# Shaping a nanobody against a DUF2789 protein

A tryptophan sits in one helix of this site, close to a run of acidic side chains, offering a partner both an aromatic surface and negative charge. The target is a DUF2789 domain-containing protein from Alteromonadaceae, possibly a single domain of it. All structures and binding effects here are computed estimates, untested by experiment.

Target: MENYHTTMGDLFEQLGLGGEERDILAFIDEHKGLRQGVHIEDAEFWTKSQAGFIKNALLEDAEWAELIDQLNTRIR

Starting nanobody: QVQLVESGGGLVQPRGSLRLSCAASGFRISFANMSWYRQAPGKEREMVSTIIALDGSTNYSDSVKGRFTISRDNAKNTVYLHMNSLKPEDTAVYYCNAKRGRLNPWGQGTQVTVSS

Co-folded model of the target and the binder:
């Protein structure tokens, strides 16, 4: 039985980032402290393409949106 | 249900043109890397072209560069392969593929035959 659940690693790879656990943890550590008043899609550390993907996924793709919400919690 | 359906194949003369379509359902192509592959009789399936979800960047195999163009229409949820300057060597079944995380569906393929 195939696992159909998309992972945080999959999101990072889709964003053109390293998708291994150590890459995810390093990214979160590097950018931890995102202010509560800044929406995750507006964080300054994204490229324009990454920000656009995140914004559109939050509007249109529940599976990516769930992972983006998890990242949002972890990076503040 | 996730599905990819290719269309537009057929018989064409050398130096002719065709446009293949891949209609996707069950997911939005704007969030997946979309690819065309082909398989000629007796050969392994090979990558032809990819369009990247993140920024719309495209890649092509050396054998098709300058002749084929991949594009997408997100409103129609459809990917295209515009094939120009066709050669007998392009004869194959052409397959559409998507990759969105673990989701990796394939279409059933459409036959392209370039007469010699």
């Amino acid at each position: 039985m195939e696992n159909y659940h998309t992972t945080m690693g999959d999101l990072f790879e889709q964003l053109g980032l390293g998708g291994e656990e150590r890459d995810i943890l390093a990214f979160i550590d590097e950018h931890k402290g995102l202010r509560q008043g800044v929406h995750i899609e507006d964080a300054e550390f994204w490229t324009k393409s990454q920000a656009g993907f995140i914004k559109n996924a939050l509007l249109e793709d529940a599976e990516w949106a769930e992972l983006i919400d998890q990242l949002n919690t972890r990076i503040r | 249900q996730v599905q990819l359906v290719e269309s537009g194949g057929g018989l064409v003369q050398p130096r002719g043109s065709l446009r293949l379509s891949c209609a996707a359902s069950g997911f939005r192509i704007s969030f997946a890397n979309m690819s065309w592959y082909r398989q000629a009789p007796g050969k392994e399936r090979e990558m032809v072209s990819t369009i990247i979800a993140l920024d719309g960047s495209t890649n092509y195999s050396d054998s098709v560069k300058g002749r084929f163009t991949i594009s997408r229409d997100n409103a129609k949820n459809t990917v295209y392969l515009h094939m120009n300057s066709l050669k007998p060597e392009d004869t194959a079944v052409y397959y559409c593929n998507a990759k969105r995380g673990r989701l990796n569906p394939w279409g059933q393929g459409t036959q392209v035959t370039v007469s010699s």

Numbering runs sequentially along each chain, without an antibody scheme. Initially, the binder's F31 (CDR1) lies against target F53, N56, A57, E60, D61 and W64, and its N33 hydrogen-bonds to target Q14. Its L54 (CDR2) meets target L15, S49, Q50 and F53, while its R100 (CDR3) rests on W64 and forms salt bridges with D61 and E63. Every swap is in the binder.

## 1. N33Q + L54V

For this mutant, binding probably deteriorates. No reliable complex emerges, so only the old contacts can guide us. Glutamine may overshoot the hydrogen bond to target Q14, and valine may fall short of target L15 and F53.

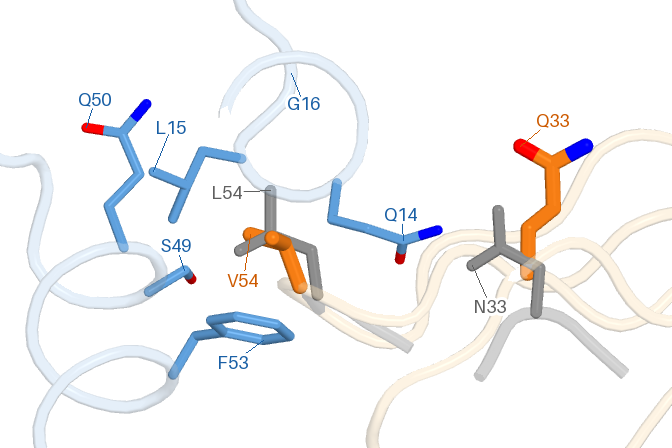
L54V and N33Q near target Q14, L15, Q50 and F53, with old side chains gray, new ones orange and target residues blue. Dashes in these pictures mark polar contacts in a single prediction; a bond that most other predictions lack is treated as absent in the text.

## 2. F31N + R100H + G101R

These swaps are predicted to weaken binding. The placement becomes uncertain. Plausibly, asparagine is too polar for the surface between target F53 and W64, and histidine too short and weakly charged for D61 and E63. Arginine also adds bulk where glycine only skimmed the target.

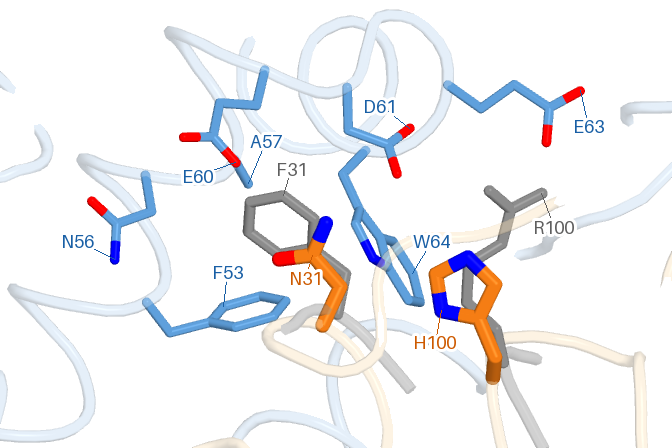
F31N and R100H beside target F53, D61, E63 and W64.

## 3. D55Q + R100K + R102H

The binding outlook is likely negative. Lysine keeps the charge facing target D61 and E63, and the binder's D55 and R102 were only marginal contacts. With no dependable model of the mutant, the contacts leave this loss unexplained.

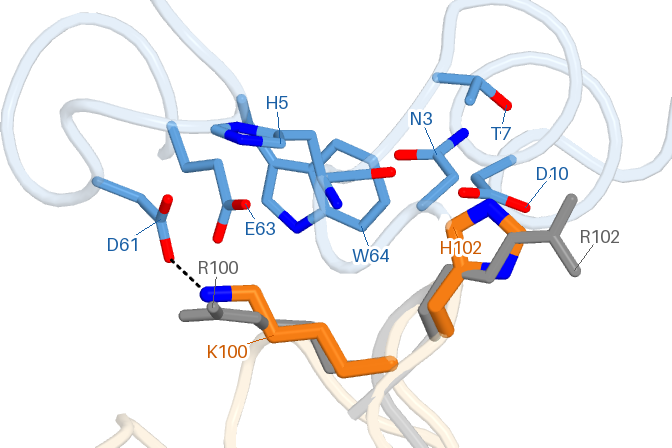
R100K and R102H with target H5, D10, D61, E63 and W64.

## 4. F31W + K99S

This pair should make the binder less sticky. It finds no convincing orientation. Tryptophan may be too large between target F53 and W64, though the loss of the binder's K99, which grazed target Q14, could also matter.

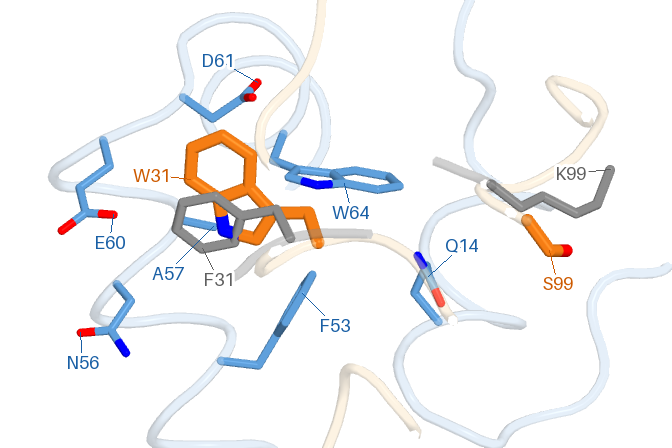
F31W and K99S near target Q14, F53 and W64.

## 5. F31V + R102P

Following these swaps, predicted binding is greatly enhanced, and this becomes the running best. V31 keeps the phenylalanine's partners except target E60, and adds a backbone hydrogen bond to W64. The binder's R28 now leans on E60 and its S30 hydrogen-bonds to it, while its L54 lets go of F53. P102 settles against target T6, which arginine only brushed.

My reading is that the smaller valine lets CDR1 seat more closely, although proline may contribute by stiffening CDR3.

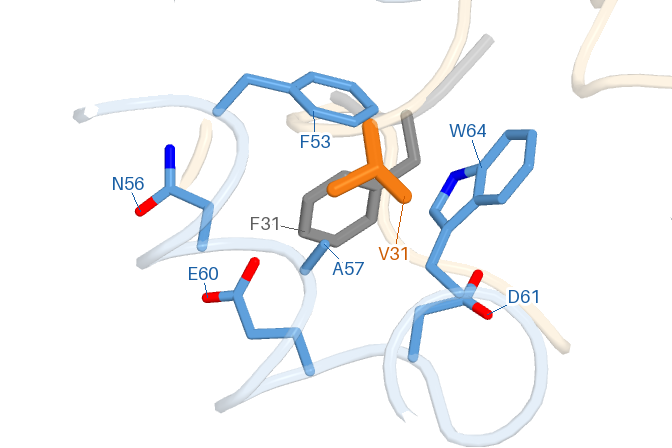
F31V among target F53, N56, A57, E60, D61 and W64.

## 6. R100L + G101L

For this mutant, binding probably deteriorates sharply. No trustworthy complex forms. Leucine cannot replace the salt bridges to target D61 and E63, and a side chain at binder position 101 may crowd the loop near target D10 and W64.

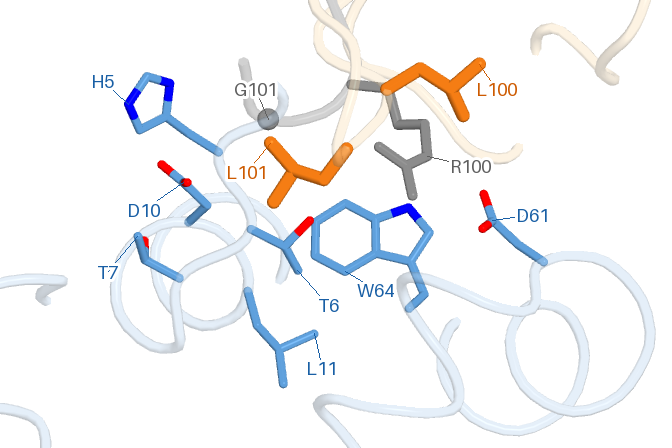
R100L and G101L near target T6, D10, D61 and W64.

## 7. S30L + D55E + G101L

These swaps are predicted to weaken binding severely. The docking is unresolved. Leucine removes the hydroxyl that S30 offered target E60, and the CDR3 glycine is lost again. D55E is a milder change, at a position just reaching target S49.

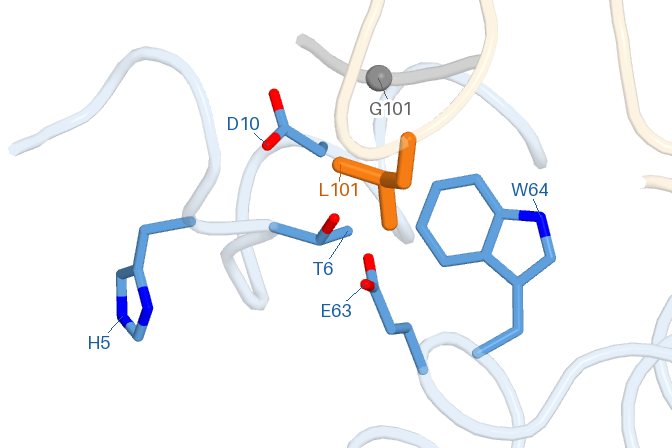
G101L laid onto the earlier design's pose, near target T6, D10 and W64.

## 8. S30R + L54F + P102F

The binding outlook is likely very negative. Arginine might seem a natural partner for target E60, yet no credible arrangement appears. All the swaps add bulk at existing contacts, including those with target L15 and T6, so crowding is a reasonable guess.

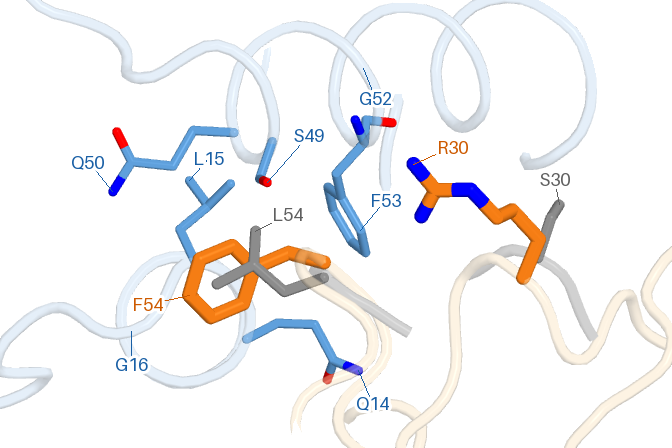
L54F and S30R, with target L15, S49, Q50 and F53.

## 9. N33A + K99T

This pair should make the binder far less sticky. The model cannot place it with confidence. Both original residues face target Q14, and alanine cannot make the asparagine's side-chain hydrogen bond, which may be the greater cost.

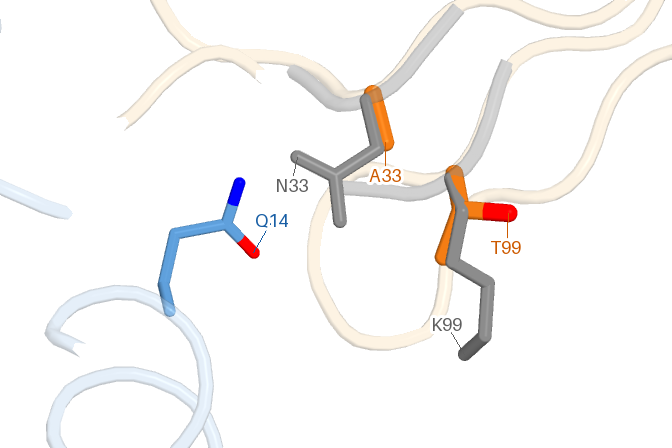
N33A and K99T beside target Q14.

## 10. I52L + D55G + R100K

Following these swaps, predicted binding is enhanced, giving a new running best that also retains V31 and P102. K100 preserves the salt bridges to target D61 and E63 and the contact with W64, while its packing shifts from E63 to D61. G55 still only skims target S49, and binder position 52 has no consistent contact either way.

Removing an aspartate may help against this acidic target, but the contacts do not single out a cause. R100K also appeared in mutant 3, so its effect evidently depends on its company, or is outweighed by it.

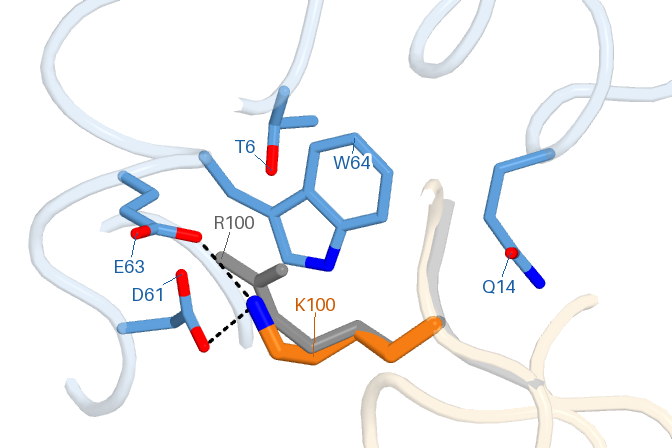
R100K with target D61, E63 and W64.

## 11. A53N + K99Y + P102Q

For this mutant, binding probably deteriorates badly. No well-defined complex remains. The binder's A53 lay against target F53 and its P102 against T6, and polar amides may suit those contacts poorly. Tyrosine meanwhile brings a ring close to target Q14.

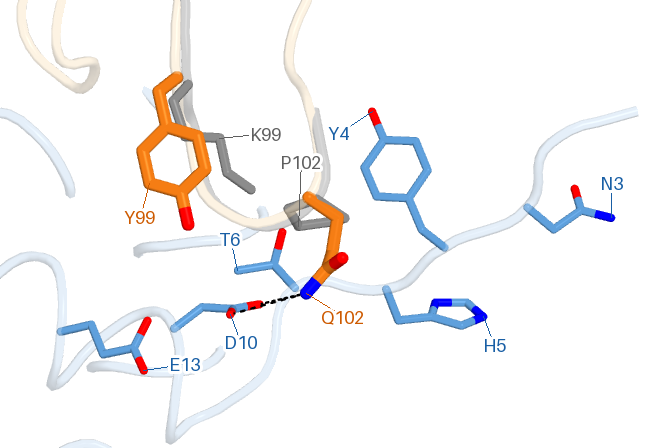
P102Q and K99Y near target H5, T6, D10 and E13.

## 12. R28H + A32G + N33Y

These swaps are predicted to weaken binding greatly. The binder's position becomes doubtful. Tyrosine is probably too long to reproduce the hydrogen bond to target Q14. Histidine alters the contact with target E60, and glycine may loosen CDR1, although A32 had no lasting contact.

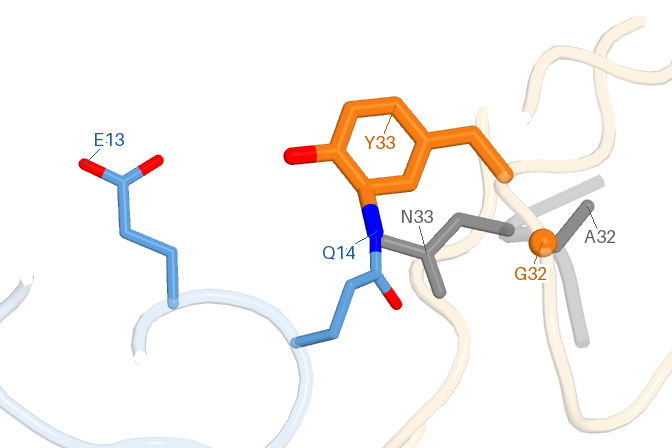
N33Y and A32G near target E13 and Q14.

## 13. A53V + P102R

The binding outlook is likely very negative. Yet the model shows new contacts: V53 reaches target Q14 as well as F53, R102 trades T6 for Y4 and a salt bridge to D10, and the G55 backbone hydrogen-bonds to target S49. These gains do not explain the loss. Giving up T6 may matter, or valine may wedge the surfaces apart.

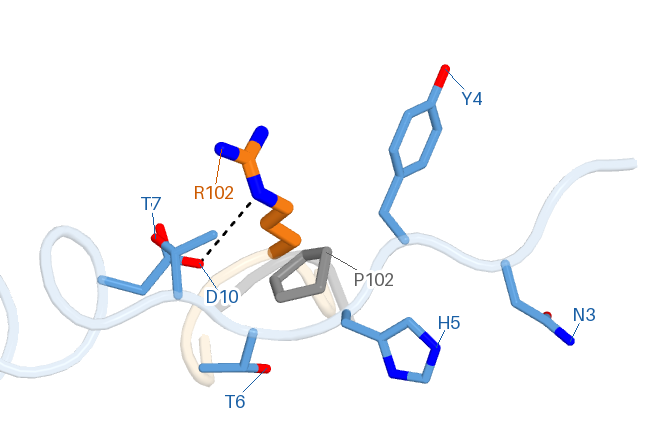
P102R beside target Y4, H5, T6 and D10.

## 14. L54N + G55K

This pair should make the binder much less sticky. No firm docking emerges. Asparagine gives up the leucine's hydrophobic fit against target L15, S49 and Q50, while lysine puts a long, charged side chain near S49.

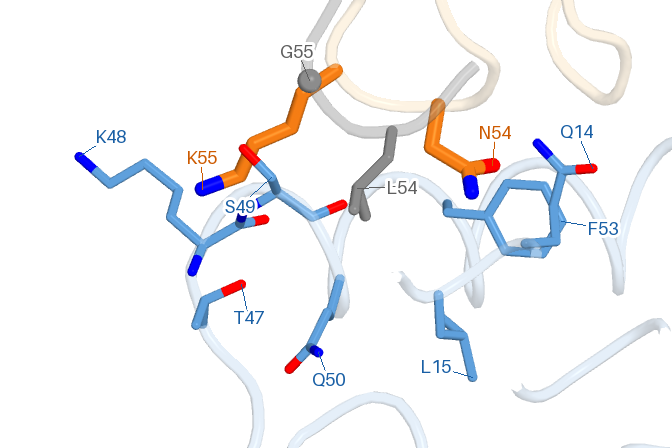
L54N and G55K laid onto the earlier design's pose, near target L15, K48, S49 and Q50.

## 15. R28T + N33D + L54N

Following these swaps, predicted binding is sharply reduced. Again the complex is ill-defined. The leucine is lost once more, aspartate cannot donate a hydrogen bond to target Q14 as asparagine can, and threonine may not reach target E60.

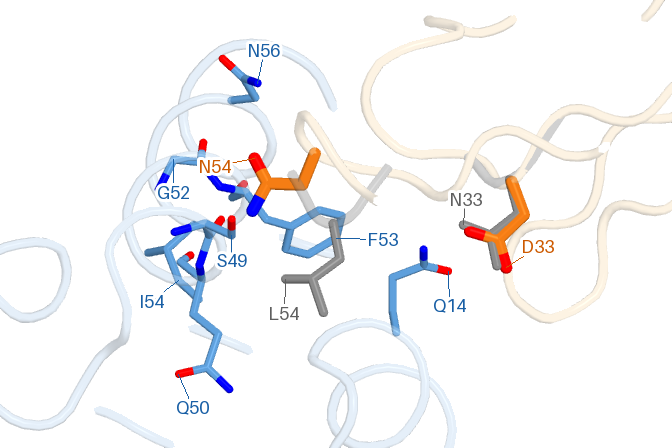
L54N and N33D laid onto the earlier design's pose, near target Q14, S49, Q50 and F53.

## 16. R28Y + P102I

For this mutant, binding probably improves, and both swaps are kept. Y28 lies against target E60 as arginine did, suggesting that this contact needs no positive charge. I102 rests on target H5 and makes a backbone hydrogen bond to T6. Unlike proline, isoleucine has a backbone NH to offer, which may help, though neither swap is tested alone.

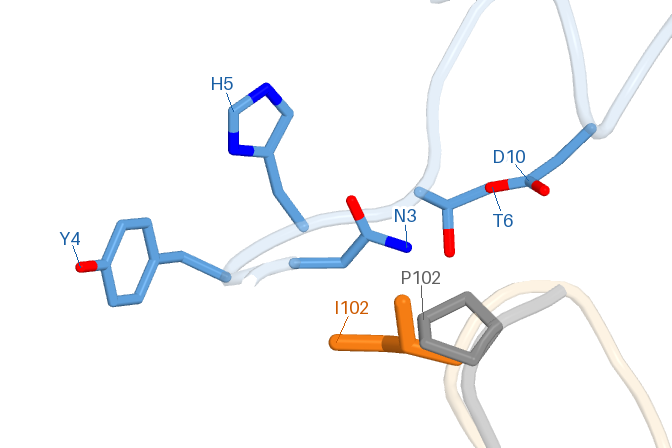
P102I beside target Y4, H5 and T6.

## What the target wants

Mutant 16 is the best design overall, with a confidently modeled interface and predicted binding far better than the start. It carries R28Y + F31V + I52L + D55G + R100K + R102I.

Final nanobody: QVQLVESGGGLVQPRGSLRLSCAASGFYISVANMSWYRQAPGKEREMVSTILALGGSTNYSDSVKGRFTISRDNAKNTVYLHMNSLKPEDTAVYYCNAKKGILNPWGQGTQVTVSS

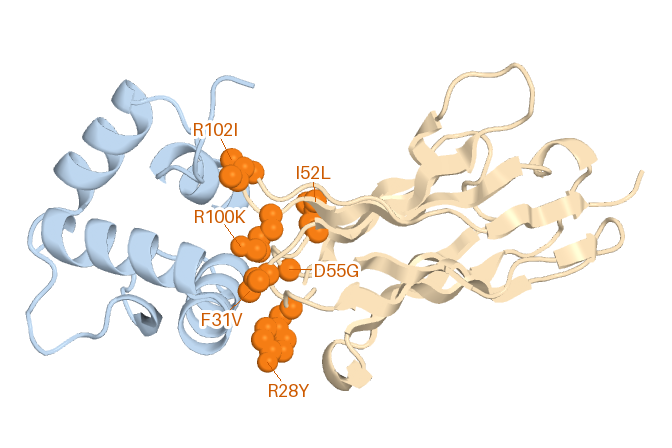
The final complex, with the target pale blue, the binder pale orange and side chains that differ from the start as orange spheres.

The predictions favor a compact hydrophobic residue at binder position 31, between target F53 and W64, and a long, positive side chain at 100 for target D61 and E63. Around these, they favor the binder's Y28 and S30 against target E60, its N33 hydrogen-bonding to Q14, its small A53 on F53, and its L54 against L15, S49 and Q50. At 102, an aliphatic residue beside target H5 and T6 fares best.

They argue against adding bulk at binder positions 30, 53 and 101, removing the charge at 100, or replacing N33, L54 or K99. Because the swaps always come in groups, these preferences remain inferences, and even a new salt bridge does not guarantee better predicted binding.